User: How can a small helical protein grip a surface where exposed aromatic and aliphatic side chains lie beside polar and charged ones? It has to cover the greasy parts without leaving polar groups buried and unpaired. The target is a methyltransferase type 11 domain-containing protein, and the binder is a 64-residue minibinder.

Target sequence: MLSQVIEKIYDHRRSDSLANDLRRKRFALFNSLIKSTRTPLKILDVGGRPSFWENTGLLNQEGLELEITLLNIEQINHPKFKCVVGDARNMYQFKDLEFDIVFSNSVIEHVGDYNDQLQMANEVKRVGKKYFIQTPNLYFPIEPHFVFPFFQFLPVVLRVWLLTHFNLGWRKKTPDKQKALSSVTSIKLLSKQKLMSLFPEGNLYQEKFWYFTKSFIVYGGW

Starting binder: DDEDIAKFFKLLIEAKKTGDPDVVKQFVDFLEKMKDSVPDEDKEEYKEFVKAFKKFLKKKGLLN

Backbone model:
């Protein structure tokens, strides 16, 4: 029954209507913010992929000119986007306020511990006049990377054991304990308080799912 | 410790198998006890999280 309830929350998350509604609202917020800005807009997408921007329709929208730079830890080659290899915690290749907007979805929870996340937050604010940063909420009943109920609250030993024995979401079974430990500890989800400590000047938008906050958007400089 | 980990794992497995309201209540009680392990600055949002989970379970008829 409890597992069925958690699976029902997960099924609603996978449901096209509810998940698409959250993504649609996120994009609507971003669109409303950029309509108040002048073009051309220089956007840095930290951890972004070309397909995201191609699927938004913004690249072809009349009266809106976007210059998109994608920053990733690995090289991406694409004819329409400037792709830069780099570390979000140290974006030395970019000048202060080089971009009108720094955009990032689901990256800051992957860059390390709080100090690493602070480094990324500082670099985001250094290189961008404005920012729009999305990250999953620590206090949600399903951990989104392992797709397992309450995974983020389990003792590390149990998290490692589960990954050494099972596929967990997009993470494949990892029998090597050292690799499994590295995988389960590489993700540091943020609470609301921790996120706002990184972006104390920012505005917070809470992406609701039923009675829960599924994820956060912090945006500032608008 | 190892004994607490084993109890938590057994409780999670039993809750998944049975859906027994008493096991659901025990799991919720465990989540409330975990408040003591939550950072002080997060305690209020953790309380709100557990409250939301209880409200969801009550709406679904899984908790009184």
């Amino acid at each position: 029954m409890l597992s069925q309830v958690i699976e029902k929350i997960y099924d609603h998350r996978r449901s096209d209507s509810l998940a698409n509604d959250l993504r649609r609202k996120r994009f609507a917020l971003f669109n409303s913010l950029i309509k108040s800005t002048r073009t051309p807009l220089k956007i840095l997408d930290v951890g972004g992929r070309p397909s995201f921007w191609e699927n938004t329709g913004l690249l072809n929208q009349e009266g809106l000119e976007l210059e998109i730079t994608l920053l990733n830890i690995e090289q991406i080659n694409h004819p329409k986007f400037k792709c830069v290899v780099g570390d979000a915690r140290n974006m030395y290749q970019f000048k202060d306020l080089e971009f009108d907007i720094v955009f990032s979805n689901s990256v800051i929870e992957h860059v390390g511990d709080y100090n690493d996340q602070l480094q990324m937050a500082n670099e985001v604010k250094r290189v961008g006049k404005k920012y729009f940063i999305q990250t999953p909420n620590l206090y949600f009943p399903i951990e989104p990377h392992f797709v397992f109920p309450f995974f983020q609250f389990l003792p590390v030993v149990l998290r490692v054991w589960l990954l050494t024995h099972f596929n967990l979401g997009w993470r494949k079974k990892t029998p090597d304990k050292q690799k499994a430990l590295s995988s389960v500890t590489s993700i540091k989800l943020l609470s609301k308080q921790k996120l706002m400590s990184l972006f104390p000047e920012g505005n917070l938008y809470q992406e609701k799912f039923w009675y829960f906050t599924k994820s956060f958007i912090v945006y500032g400089g608008w | 410790d190892d004994e607490d980990i084993a109890k938590f794992f057994k409780l999670l497995i039993e809750a998944k198998k049975t859906g027994d309201p008493d096991v659901v209540k025990q799991f919720v009680d465990f989540l409330e006890k975990m408040k003591d392990s939550v950072p002080d600055e997060d305690k209020e949002e953790y309380k709100e999280f557990v409250k939301a989970f209880k409200k969801f379970l009550k709406k679904k008829g899984l908790l009184n």

Expert: All structures and outcomes here are computed rather than measured, so a change in binding means a change in how favorably a model judges the interface. Each variant is built on and compared with the incumbent, the best design so far.

User: Does the Lys55 to Trp variant retain, exceed or fall short of the starting design's binding?

Expert: It is predicted to fall short. In the binder's third helix, Trp55 rests against target Tyr211 as the lysine does, but binder Phe56 and Lys59 lose touch with that tyrosine. The bulky indole may crowd out its neighbors.

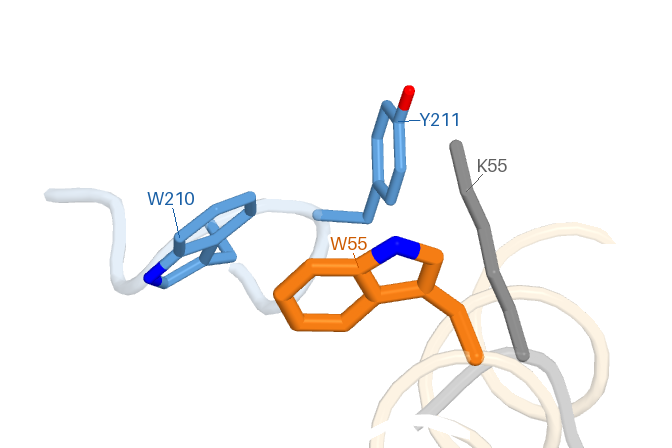
Lys55 to Trp, with the old side chain gray, the new one orange, and target Trp210 and Tyr211 blue. In every panel, a dashed line is a polar contact in that particular model; the description keeps to bonds found in a majority of the models.

User: After Asp42 to Met and Lys60 to Leu, does the binder attach better?

Expert: No, it is predicted to attach far less well. In the incumbent's third helix, Asp42 hydrogen bonds to target Tyr139 and Ser191, while Lys60 touches target Trp210 near the like-charged target Lys8. The variant cannot be placed reliably. Losing the hydrogen bonds may outweigh any relief of repulsion, though neither edit is tested alone.

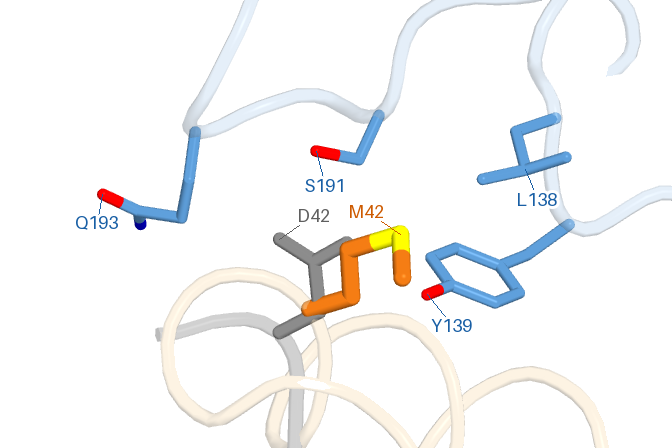
Asp42 to Met, laid onto the earlier design's pose, with target Tyr139 and Ser191.

User: Is binding enhanced by Phe53 to Trp?

Expert: No, predicted binding is diminished. Phe53, in the third helix, sits against target Pro141, Phe150 and Phe212. Tryptophan keeps these and reaches target Ile9, but first-helix contacts rearrange and binder Glu41 loses its salt bridge to target Lys194. The larger ring may shift how the binder sits.

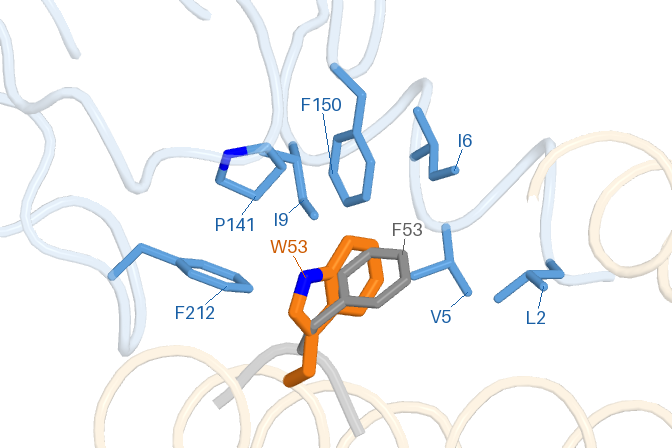
Phe53 to Trp, with target Ile9, Pro141, Phe150 and Phe212.

User: How does Tyr46 to His compare with the incumbent?

Expert: Its predicted binding falls far short. Tyr46, in the third helix, lies against target Tyr139, and with histidine no dependable bound arrangement emerges. The smaller, more polar ring probably covers that tyrosine poorly.

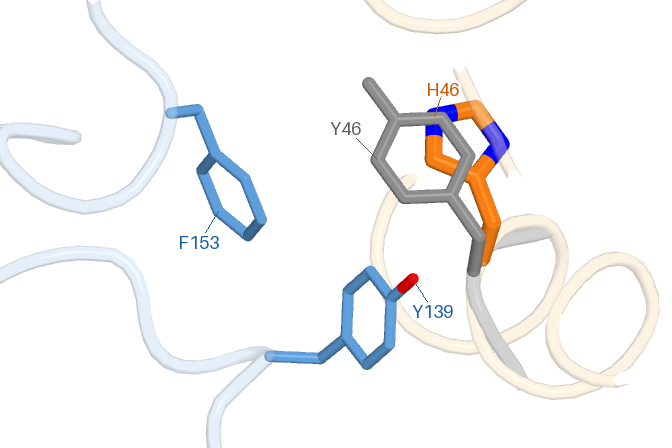
Tyr46 to His, with target Tyr139 and Phe153.

User: Does the binder attach better after Lys59 to Phe?

Expert: No, it is expected to attach about as before. Either side chain, late in the third helix, meets target Trp210 and Tyr211. Lysine's hydrocarbon stem may already supply what those rings need.

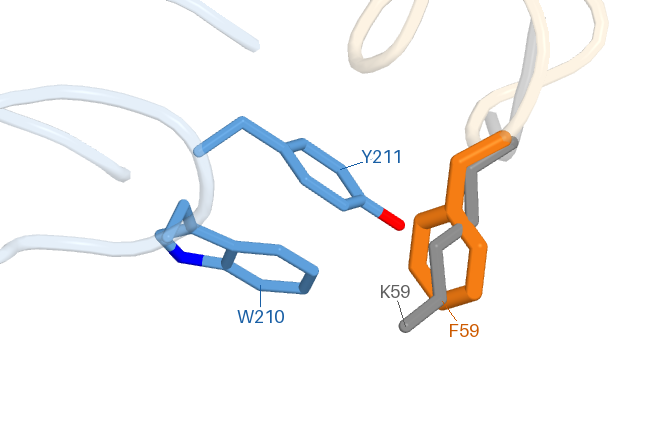
Lys59 to Phe, with target Trp210 and Tyr211.

User: Does Phe56 to Ala enhance binding?

Expert: No, computed binding is essentially unaltered. This third-helix position gives up target Val5 and Ile9 but still touches Trp210, Tyr211 and Phe212. Binder Leu12 gains target Phe150, while binder Lys16 leaves target Ser3. The ring appears dispensable here.

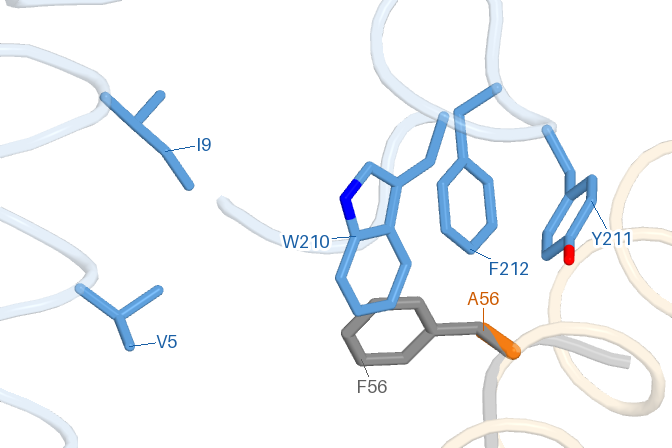
Phe56 to Ala, with target Val5, Ile9, Trp210, Tyr211 and Phe212.

User: Does Phe9 to Leu with Asp42 to Leu retain, exceed or fall short of the incumbent's binding?

Expert: It falls far short in the prediction. The incumbent's Phe9, in the first helix, touches target Leu158, and its Asp42 bonds to target Tyr139 and Ser191. The variant's placement is uncertain. Leucine cannot make those hydrogen bonds, so suspicion again falls on losing Asp42, although the accompanying edit prevents a firm assignment.

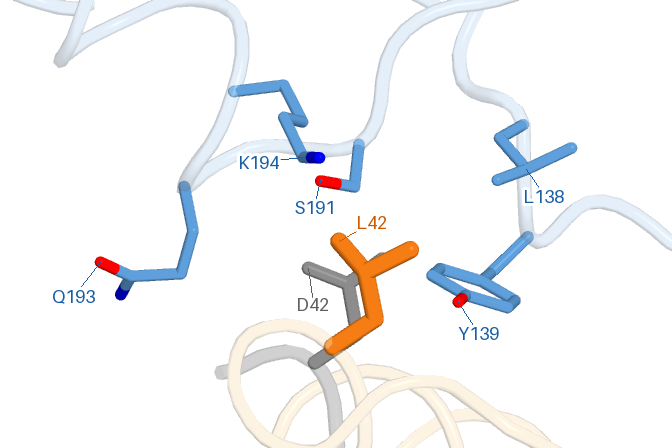
Asp42 to Leu, laid onto the earlier design's pose, with target Tyr139 and Ser191.

User: After Phe9 to Lys, does the binder attach better?

Expert: No, modelled attachment is about as before. Lysine keeps target Leu158 and adds Trp161, and binder Leu62 reaches target Lys8. Meanwhile binder Ile5, Lys16 and Phe56 lose target Pro155, Ser3 and Val5, respectively. A long, flexible chain seems an adequate substitute for this ring.

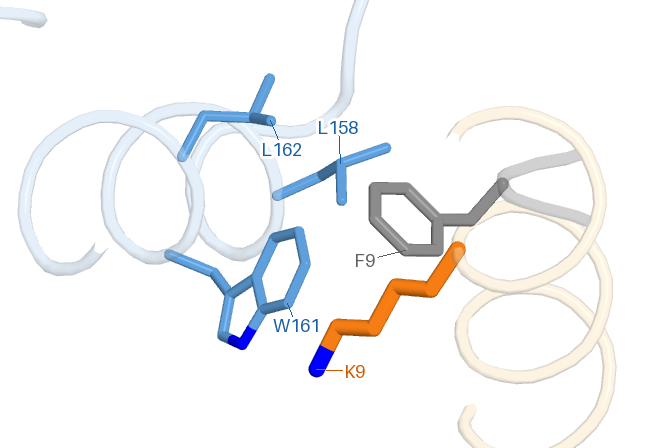
Phe9 to Lys, with target Leu158, Trp161 and Leu162.

User: Is binding enhanced by Glu41 to Leu?

Expert: No, predicted binding is greatly diminished. Glu41, early in the third helix, forms a salt bridge with target Lys194. Leucine cannot pair with that charge, and the model finds no convincing way to seat the variant. This edge of the site seems to need a polar partner.

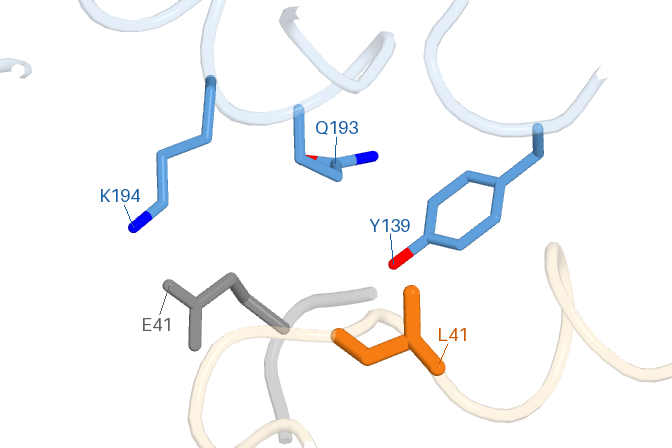
Glu41 to Leu, laid onto the earlier design's pose, with target Gln193 and Lys194.

User: Where does Ile5 to Ala stand against the incumbent?

Expert: It exceeds it in predicted binding and becomes the new incumbent. Ala5, in the first helix, still touches target Pro155, and binder Leu12 now reaches target Pro149. A smaller side chain that also favors helices may help this helix settle against the target.

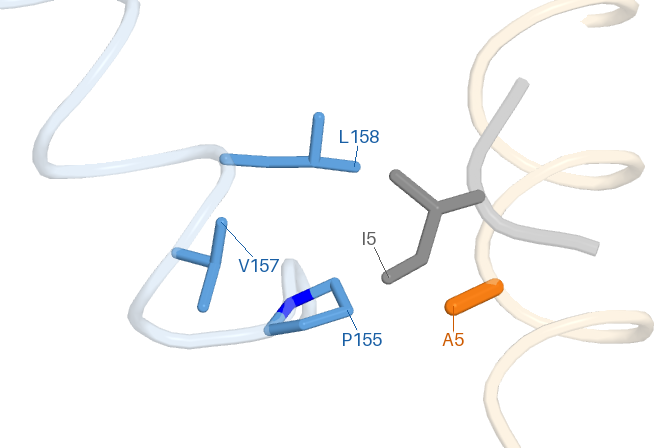
Ile5 to Ala, with target Pro155, Val157 and Leu158.

User: With Ala5 carried forward, does Phe49 to Gln make the binder attach better?

Expert: No, it is predicted to attach far less well. Phe49 projects from the third helix into a cluster of target Tyr139, Phe140, Pro141, Phe150, Phe153 and Phe212. Glutamine leaves no trustworthy complex, plausibly because its amide is costly to bury among these rings.

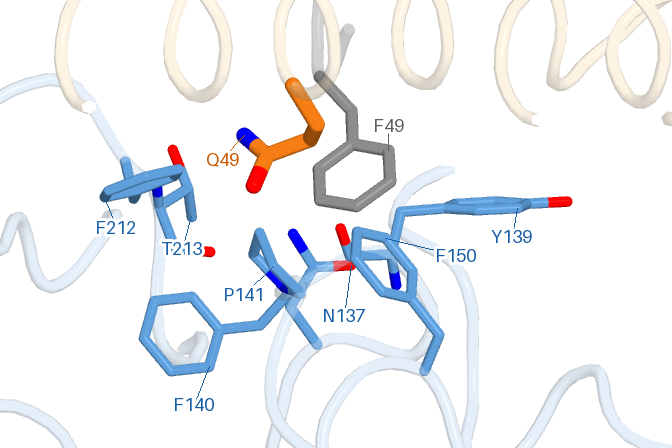
Phe49 to Gln, with target Tyr139, Phe140, Pro141, Phe150 and Phe212.

User: Is binding enhanced by Ala15 to Leu together with Phe53 to Trp?

Expert: No, computed binding is greatly diminished. Ala15, in the first helix, grazes target Met1 and Leu2, whereas leucine finds no lasting partner. Trp53 adds target Pro141 to the Phe150 and Phe212 that this incumbent's Phe53 touches. However, binder Phe8, Phe9 and Phe27 lose target Leu154, Leu158 and Phe150, respectively. Extra bulk may again disturb the fit, though each edit's share is unknown.

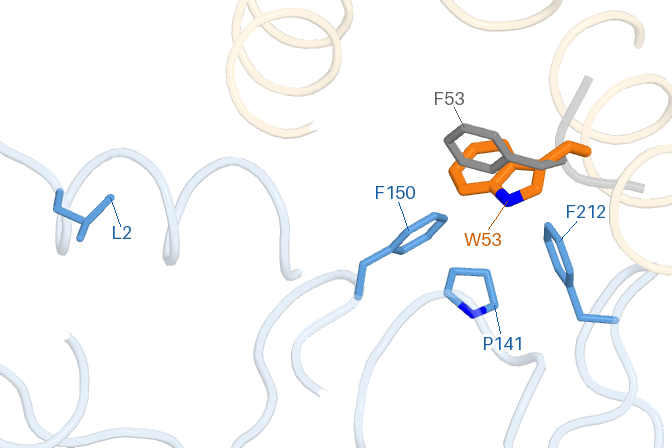
Phe53 to Trp, with target Leu2, Pro141, Phe150 and Phe212.

User: Does Phe27 to Leu retain, exceed or fall short of the incumbent's binding?

Expert: It is predicted to retain it, and the incumbent stays. Phe27, in the second helix, touches target Phe150, while leucine makes no consistent contact. Binder Phe8 and Met34 lose target Leu154 and Phe153, and binder Lys59 gains target Trp210. The contacts do not explain why these losses cost so little.

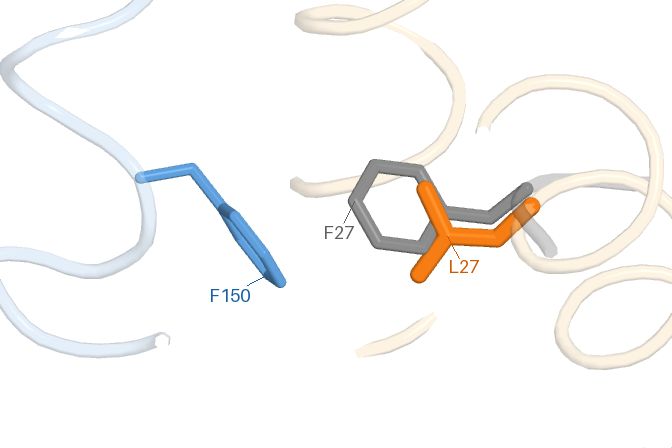
Phe27 to Leu, with target Phe150.

User: Does the binder attach better after Phe56 to Ile?

Expert: No, it is expected to attach far less well. Isoleucine keeps target Trp210, Tyr211 and Phe212 but loses Val5. Binder Leu31 also leaves target Phe150, and binder Met34 and Phe49 leave target Phe153. Since alanine is tolerated in the starting design, the cause may be isoleucine's branching next to the backbone more than the missing ring.

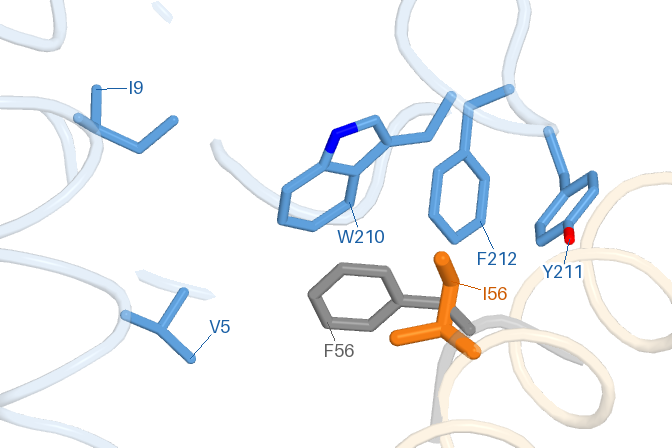
Phe56 to Ile, with target Val5, Trp210, Tyr211 and Phe212.

User: Does Ala52 to Gly enhance binding?

Expert: Yes, predicted binding is enhanced, and Gly52 joins Ala5 in the incumbent. Alanine at this third-helix position presses against target Tyr211 and Phe212, which glycine only brushes. Binder Lys16 gains target Pro149, and binder Met34 loses target Phe153. Glycine usually destabilizes helices, but removing the methyl may give the target's rings useful room.

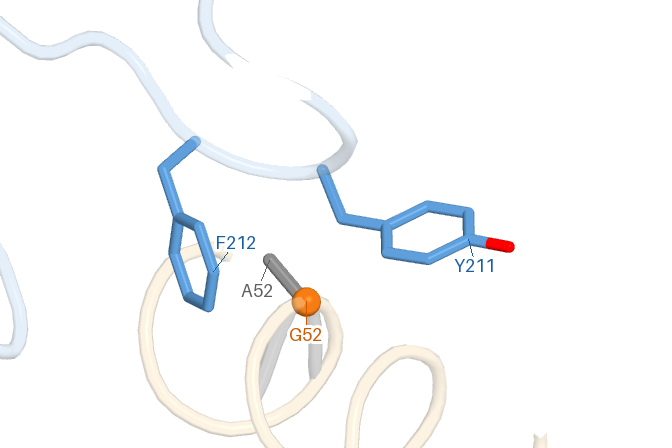
Ala52 to Gly, with target Tyr211 and Phe212.

User: How does Lys16 to Val with Phe30 to His compare with that incumbent?

Expert: It exceeds it in computed binding, and both edits are carried forward. In the first helix, Lys16 touches target Leu2 and Pro149, whereas valine meets target Val5 and Ile9, a reasonable hydrophobic match. Position 30, in the second helix, has no persistent target contact either way. Binder Glu41 gains target Gln193, and binder Glu45 gains a hydrogen bond to target Asn137 while losing its contact with Ser191 and its bond to the Gln193 backbone. Neither edit can be credited alone.

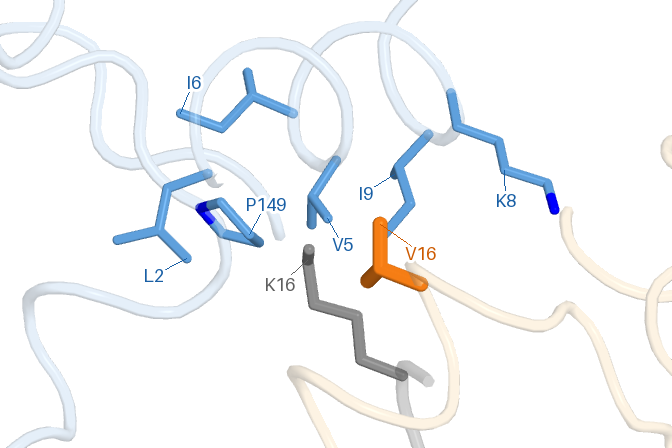
Lys16 to Val, with target Leu2, Val5, Ile9 and Pro149.

User: After Phe56 to Met and Lys59 to Ala, does the binder attach better?

Expert: No, modelled attachment is about as before, so neither edit is kept. Met56 holds target Trp210, Tyr211 and Phe212 but loses Ile9. Lys59 leans on target Trp210, whereas alanine only skims it and Tyr211. Methionine's unbranched chain fits the idea that shape matters more than aromaticity at position 56.

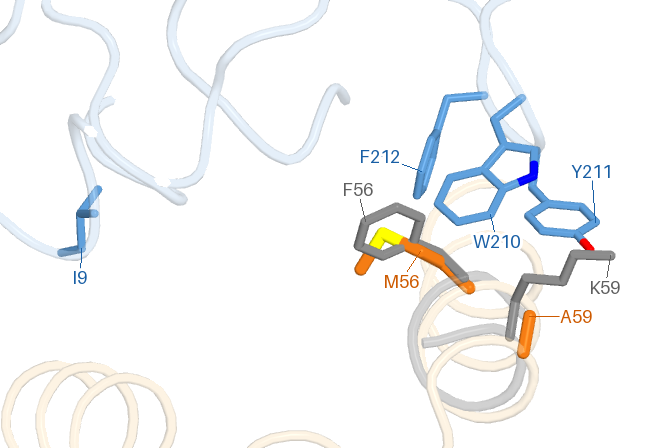
Phe56 to Met and Lys59 to Ala, with target Ile9, Trp210, Tyr211 and Phe212.

User: Which design is best overall?

Expert: The one combining Ile5 to Ala, Lys16 to Val, Phe30 to His and Ala52 to Gly. It is predicted to bind far better than the start, and its interface is modelled with confidence.

Final binder: DDEDAAKFFKLLIEAVKTGDPDVVKQFVDHLEKMKDSVPDEDKEEYKEFVKGFKKFLKKKGLLN

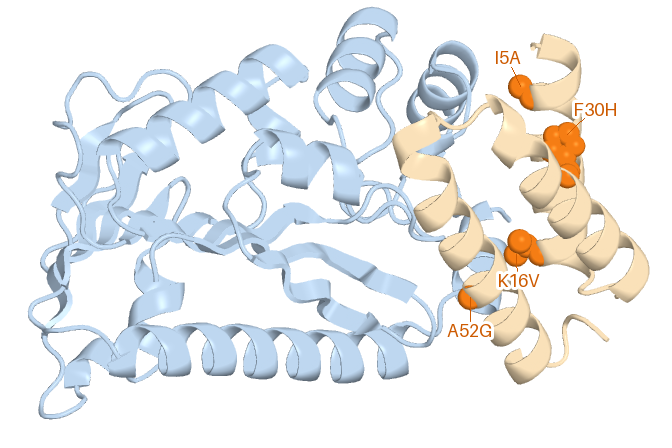
The whole final complex, with the target pale blue, the binder pale orange and the side chains that differ from the start as orange spheres.

User: What does this target want from a binder?

Expert: The predictions favor an aromatic core on the binder's third helix: Phe49 in the cluster around target Pro141, Phe150 and Phe212, Phe53 beside it, and Tyr46 against target Tyr139. They also favor an acidic edge, with binder Asp42 hydrogen bonding to target Tyr139 and Ser191, Glu45 to target Asn137 and the Lys192 backbone, and Glu41 beside target Gln193. Binder Phe8, Phe9, Leu12, Val16, Phe27 and Leu31 extend the hydrophobic cover, while small residues are preferred at positions 5 and 52.

Binder positions 9, 27 and 59 tolerate some change, and 56 accepts phenylalanine, alanine or methionine in the settings tried. The predictions disfavor isoleucine at 56, tryptophan at 53 or 55, histidine at 46, glutamine at 49, and hydrophobic replacement of Glu41 or, less certainly, Asp42.